User: How does this nanobody sit on its target, methylated-DNA--protein-cysteine methyltransferase?

Target: MTLSIEVYKKLLKVQKGKVTTYGDLAKAVGLKNGQRVIGMIMKNNPFPVIIPCHRVVKFNGEIGGYAYGEKIKSNMLSKEGITIKDGKILDFDIKKHSF

Starting design: QVQLVESGGGLVQAGGSLRLSCAASGRTLDNYVMGWYRQAPGKQRELVAAILGDEIIKYGDFVKGRFTISRGNAKNTVYLQMNSLSVEDTAVYYCAAFRWIEATGTADDPSAYKYWGQGTQVTVSS

Predicted structure:
């Protein structure tokens, strides 16, 4: 099983209404300082939406970039019940998934 | 080079079942998206199902729970279990694969797939 598939399997556990961070995903698969590696894996996602790379955000609650644009990412998260103000997730600590 | 060979096609009555198999040779396909596409006469190829690893799966909208894609123990064989078949399922069914890390498209984009089998005919009679 490749690192990317391990990352995708962890991300599949992050349900609608929850988010995770690049750092938390990296830690969940045993990567030290692996945020940039996680970012590349999200960019190469062959199954968008099904593998919910739109639910991966920055450590400070900023939603960040997305393969189809930040506006689409924001719309997808909002449809899932996540309120975003000025590019940041409201109640971020509550919305974070625990691995 | 990867070579894909489909089997299991044939004639079946409406409501019946078929199981398609796709055997891959040349290399292990651990890092590949593998999938099934179909093409009816006069229509474009459309996604039936695609799988990454052993459990990350996408189905075409028309499947509606009737078909199941899976991988064999050696991970070089992909199956398509087709249940509740109807006349609209009559088509040539193709096995396809691409190495997802090098792809320029996603699993539901046929241009993303580098390797294609020759196809197996499925004919559903009423």
């Amino acid at each position: 099983m490749t690192l990317s598939i391990e990352v995708y399997k962890k991300l599949l556990k992050v349900q609608k209404g929850k988010v995770t961070t690049y750092g938390d995903l990296a830690k969940a698969v045993g990567l030290k300082n692996g945020q940039r590696v996680i970012g590349m894996i999200m960019k190469n996602n062959p199954f968008p939406v099904i593998i919910p790379c739109h639910r991966v955000v920055k450590f400070n609650g900023e939603i960040g970039g997305y393969a189809y644009g930040e506006k689409i990412k924001s719309n997808m998260l909002s449809k899932e019940g996540i309120t975003i103000k000025d590019g940041k997730i409201l109640d971020f600590d509550i919305k974070k998934h625990s691995f | 080079q990867v070579q894909l060979v489909e089997s299991g096609g044939g004639l079946v009555q409406a409501g019946g079942s078929l199981r398609l198999s796709c055997a891959a040779s040349g290399r292990t396909l651990d890092n590949y998206v593998m999938g099934w596409y179909r093409q009816a006469p006069g229509k474009q190829r459309e996604l039936v199902a695609a799988i990454l690893g052993d459990e990350i799966i996408k189905y075409g909208d028309f499947v509606k729970g009737r078909f199941t894609i899976s991988r064999g123990n050696a991970k070089n064989t992909v199956y398509l279990q087709m249940n509740s078949l109807s006349v609209e399922d009559t088509a040539v069914y193709y096995c396809a694969a691409f190495r997802w890390i090098e792809a320029t498209g996603t699993a539901d984009d046929p241009s993303a797939y580098k390797y294609w089998g020759q196809g197996t005919q499925v004919t559903v009679s009423s």

Expert: All structures and outcomes here come from computation, not from experiment. Numbering runs sequentially along each chain, with no antibody scheme.

The binder gathers around a hydrophobic target loop. Its V33 and A107 meet target P46 and F47, its T106 meets P46 and P48, and its K58 lies against F47 and I50. In CDR2, L52 and I56 bridge that loop and a neighbouring helix, while D54 and E55 form salt bridges with target K9. In CDR3, W100 rests against target S4, Y8, N44 and P46.

User: What does W100→Y do in the binder?

Expert: The mutant scores below the start, which remains the working design. Tyrosine offers less surface than tryptophan to span target Y8 and P46, but without a reliable pose its contacts are unknown.

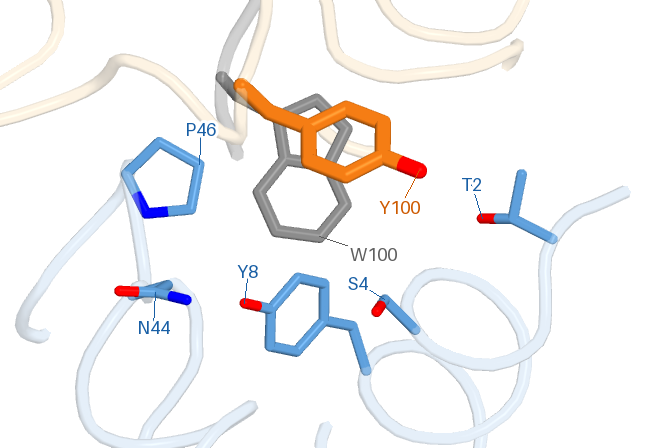
W100→Y overlaid on the earlier pose, with the old side chain gray, the new one orange, and target T2, S4, Y8, N44 and P46 blue. The close-ups each come from a single predicted structure, whose polar contacts are dashed; the discussion ignores those that don't recur across predictions.

User: And N31→H together with A50→I?

Expert: The pair comes out far behind in the prediction and is dropped. Binder N31 only grazes target T2, and A50 grazes F47; the mutant cannot be placed with confidence. Isoleucine might crowd F47, but the two effects cannot be separated here.

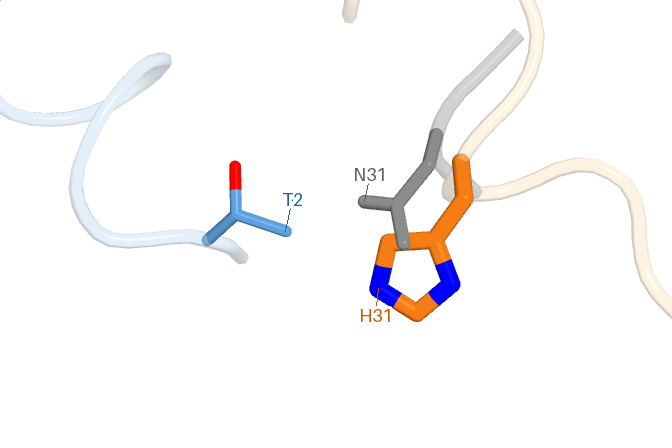
N31→H overlaid on the earlier pose, near target T2.

User: What about I57→K?

Expert: It scores above the start and becomes the working design. Either side chain at this CDR2 position only brushes target F47 and I50, so its own contacts don't explain the gain. Binder L52 now reaches target P46, suggesting an indirect adjustment of CDR2.

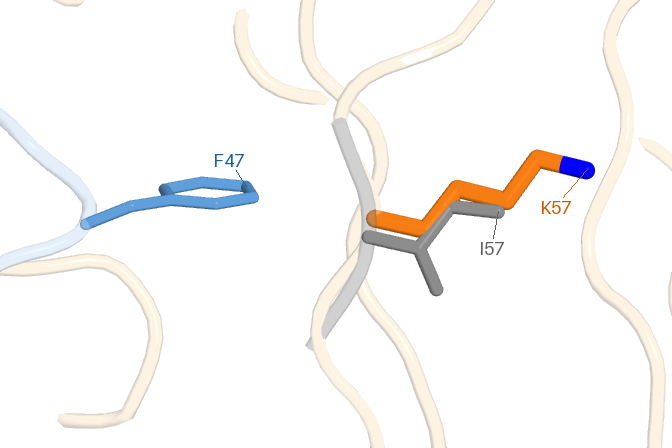
I57→K with target F47.

User: How does F98→N fare?

Expert: It is far inferior by the score, so F98 stays. This CDR3 ring makes only glancing contact with target P46, yet the mutant has no dependable pose. The ring may support the binder's loop in a way a small polar amide cannot.

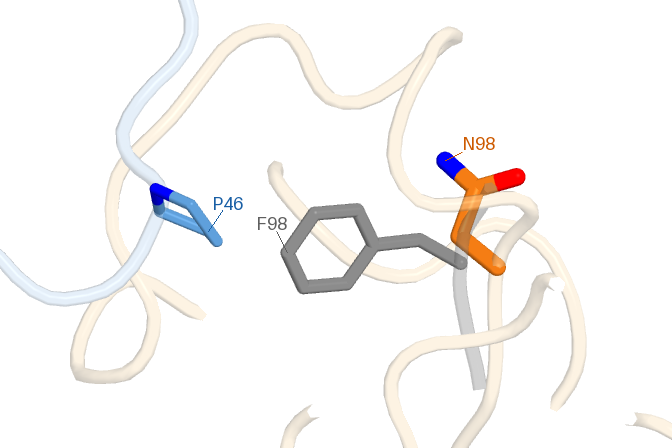
F98→N on the earlier pose, beside target P46.

User: What happens with A107→F?

Expert: That mutant scores far below the working design. Binder A107 touches target F47 and makes a backbone-to-backbone hydrogen bond with P46. Such a close approach probably leaves no room for a phenyl ring, though there is no trustworthy mutant pose to confirm it.

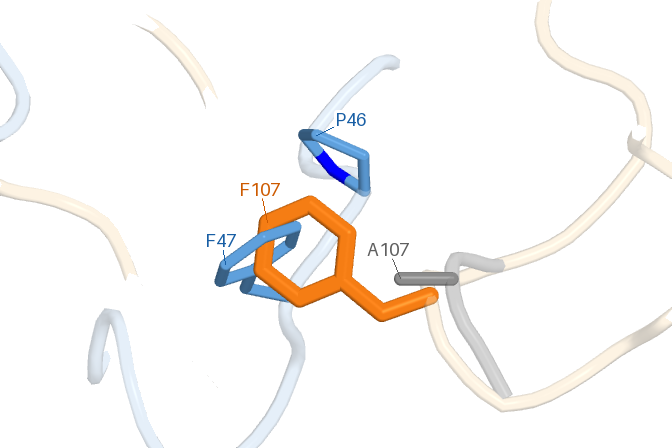
A107→F on the earlier pose, with target P46 and F47.

User: And E55→Y?

Expert: It comes out behind in the prediction. Tyrosine still lies against target K9, but a neutral ring cannot replace glutamate's salt bridge, which likely explains the drop. Binder W100 also loses its contact with target Y8.

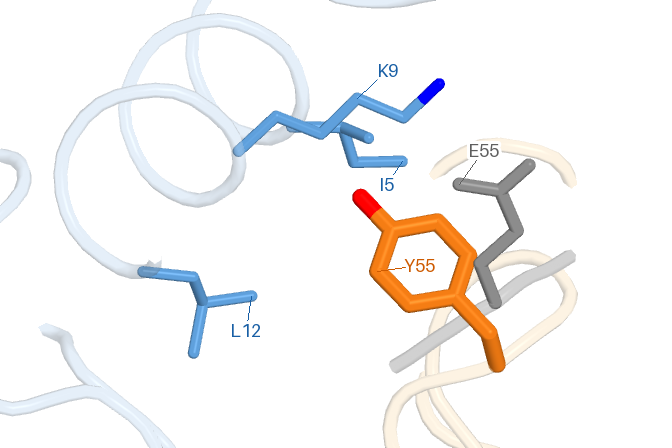
E55→Y with target I5, K9 and L12.

User: What does T106→S do?

Expert: By the score, it is inferior to the working design. Threonine touches both target P46 and P48, whereas serine keeps only P48. The methyl group that serine lacks seems to supply useful nonpolar contact with the proline ring.

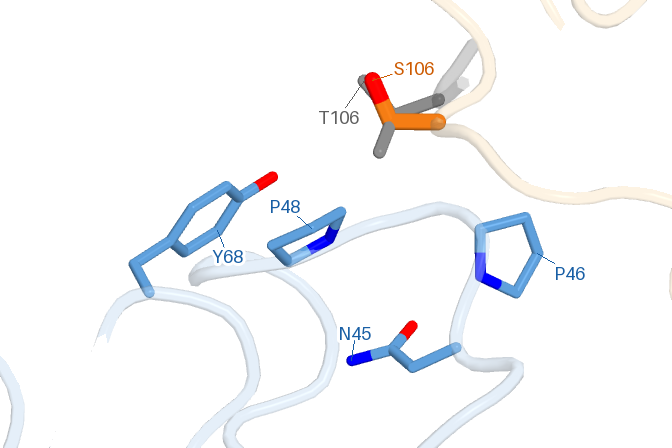
T106→S with target N45, P46, P48 and Y68.

User: How about F98→P?

Expert: The prediction puts it far behind. The original light touch on target P46 hardly accounts for that, and the mutant's placement is uncertain. Proline removes the aromatic ring and restricts the backbone, so this again fits a structural role for F98.

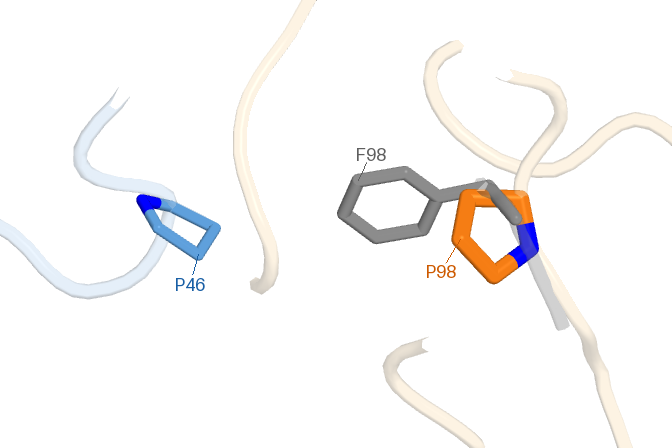
F98→P on the earlier pose, beside target P46.

User: What if I56→V and W100→Y come together?

Expert: The mutant scores below the working design, and neither substitution is kept. The shorter valine holds target F47 and I51 but loses L12. Tyrosine hydrogen-bonds to target T2 and lies against S4 and I5, giving up tryptophan's contacts with Y8, N44 and P46. Binder L52 also leaves P46. Reduced packing is a plausible cause, but either substitution could be responsible.

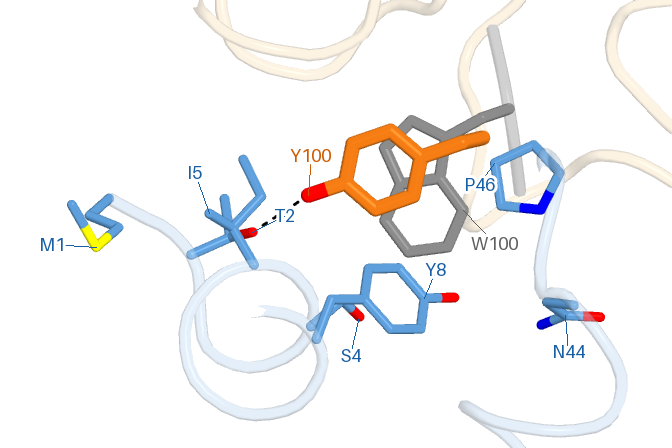
W100→Y with target residues including T2, S4, I5, Y8 and P46.

User: And W100→T?

Expert: It is far inferior by the score. A short, branched side chain probably cannot stretch from target S4 and Y8 to N44 and P46 as tryptophan does. No reliable pose emerges to show what remains.

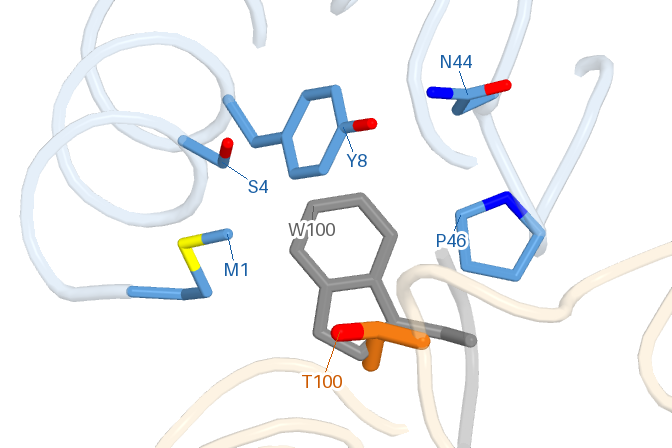
W100→T on the earlier pose, with target M1, S4, Y8, N44 and P46.

User: What about W100→H?

Expert: Histidine comes out far behind the working design, with no settled pose. It is aromatic, but perhaps too small and polar for the surface that tryptophan covers around target Y8 and P46.

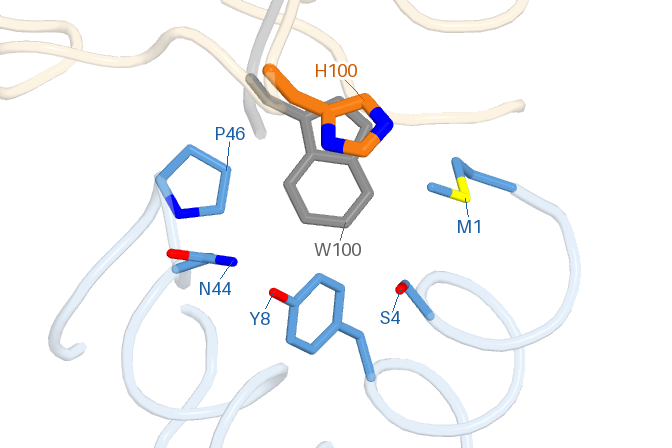
W100→H on the earlier pose, with target M1, S4, Y8, N44 and P46.

User: How does V33→I turn out?

Expert: It scores far below the working design. This CDR1 valine sits directly against target P46 and F47, and isoleucine adds just one carbon. That suggests a tight fit, although the mutant's pose is too uncertain to show a clash.

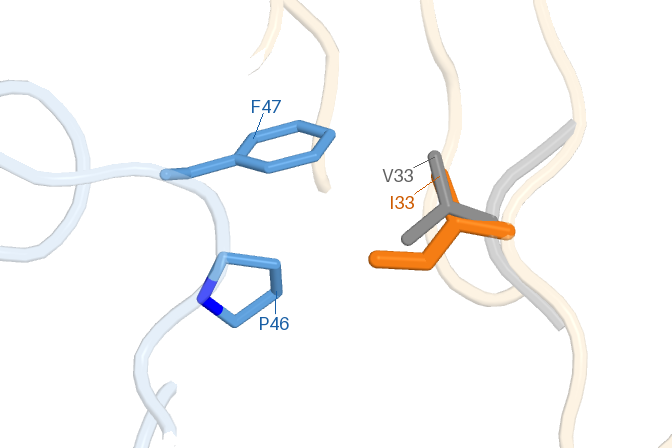
V33→I on the earlier pose, with target P46 and F47.

User: And E55→R?

Expert: The mutant comes out behind, leaving the working design with I57→K alone. Arginine replaces the salt bridge with a positive charge near the positive target K9, which is presumably repulsive. Binder L52 also loses target P46, and W100 loses N44.

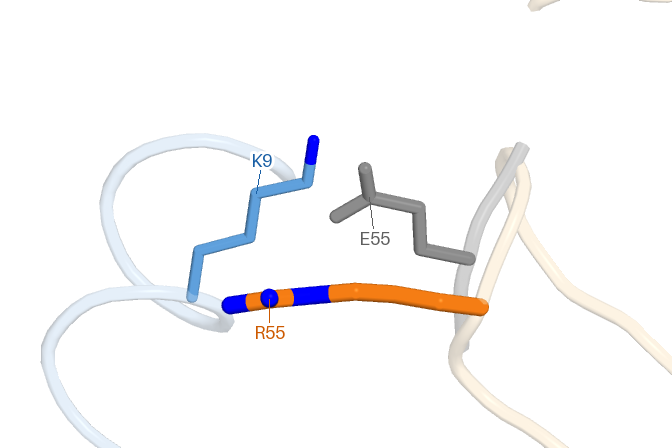
E55→R with target K9.

User: What about N31→H with A103→S?

Expert: This pair comes out ahead in the prediction, and both join the working design. Just before the change, neither position has a steady target contact. Afterwards H31 in CDR1 brushes target T2 and S103 in CDR3 brushes N44, while binder W100 loses N44. These faint contacts neither explain the gain nor single out one substitution. Since histidine is tolerated here, A50→I looks the likelier problem in the earlier pair.

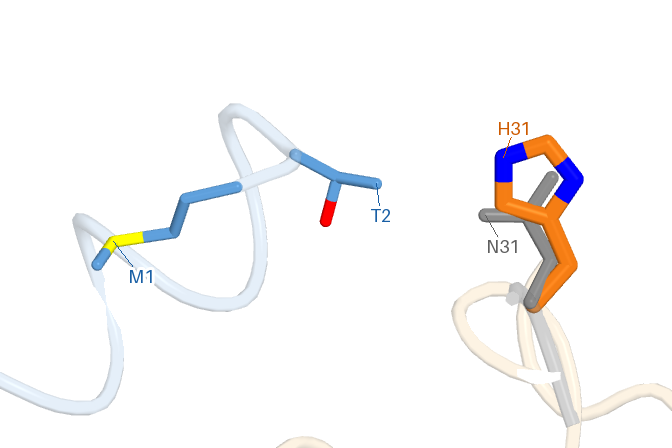
N31→H with target M1 and T2.

User: What does W100→Y do on this background?

Expert: It is superior by the score and is carried forward. Tryptophan here touches target S4, I5, Y8 and P46; tyrosine keeps S4 and P46 and adds a hydrogen bond to T2. Binder H31 also settles against target T2, and binder T104 against K43.

The hydrogen bond is unlikely to be the whole reason, since it also appears in the lower-scoring pair with I56→V. Tyrosine scores below tryptophan on the starting design too, so its benefit seems to depend on its surroundings, possibly H31 or S103.

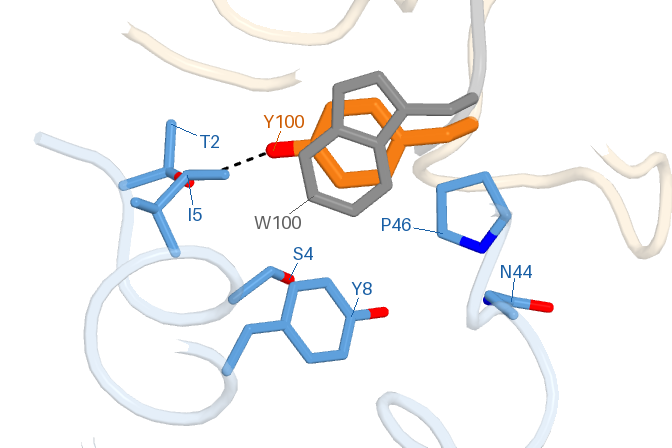
W100→Y with target T2, S4, I5, Y8, N44 and P46.

User: And V33→I with F98→E?

Expert: Together they score far below the working design and are discarded. Beforehand, binder V33 rests on target P46 and F47, and F98 now sits against P46; the mutant has no credible pose. Crowding and a charge beside a nonpolar loop could both contribute, but their shares are unknown.

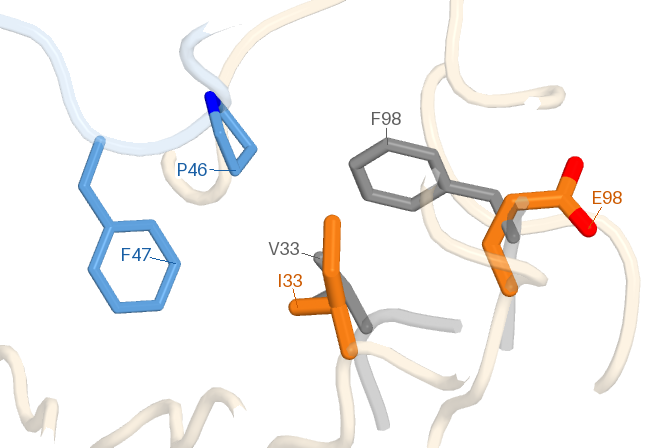
V33→I and F98→E with target P46 and F47.

User: Which design is best overall?

Expert: The one carrying N31→H, I57→K, W100→Y and A103→S. It scores far above the start and its interface is confidently predicted, though whether it really binds is unknown.

Final design: QVQLVESGGGLVQAGGSLRLSCAASGRTLDHYVMGWYRQAPGKQRELVAAILGDEIKKYGDFVKGRFTISRGNAKNTVYLQMNSLSVEDTAVYYCAAFRYIESTGTADDPSAYKYWGQGTQVTVSS

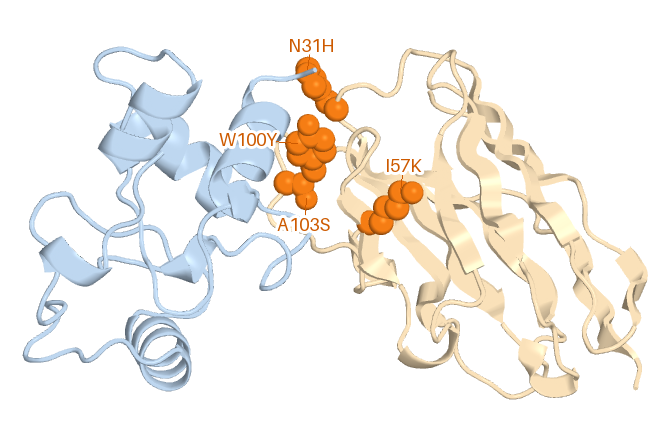
The whole final complex, with the target pale blue, the binder pale orange and side chains that differ from the start as orange spheres.

User: What does this target want from a binder?

Expert: The predictions favor a close, largely nonpolar fit around target P46, F47 and P48. On the binder, that means valine at 33, alanine at 107 for the close backbone approach, probably alanine at 50, threonine's methyl at 106 and phenylalanine at 98. Binder L52 and I56 extend the hydrophobic contact to the target's helix, and K58 covers F47 and I50, though none of these is varied alone.

At the edges, they favor an acidic residue at binder position 55, facing target K9, and lysine over isoleucine at 57. Position 100 needs a large aromatic side chain, with tyrosine ahead of tryptophan only in the design that already carries H31, K57 and S103.

The changes to avoid, by these predictions, are added bulk at 33 or 107, trimming 106, removing the ring at 98, small side chains at 100, and a neutral or positive residue at 55.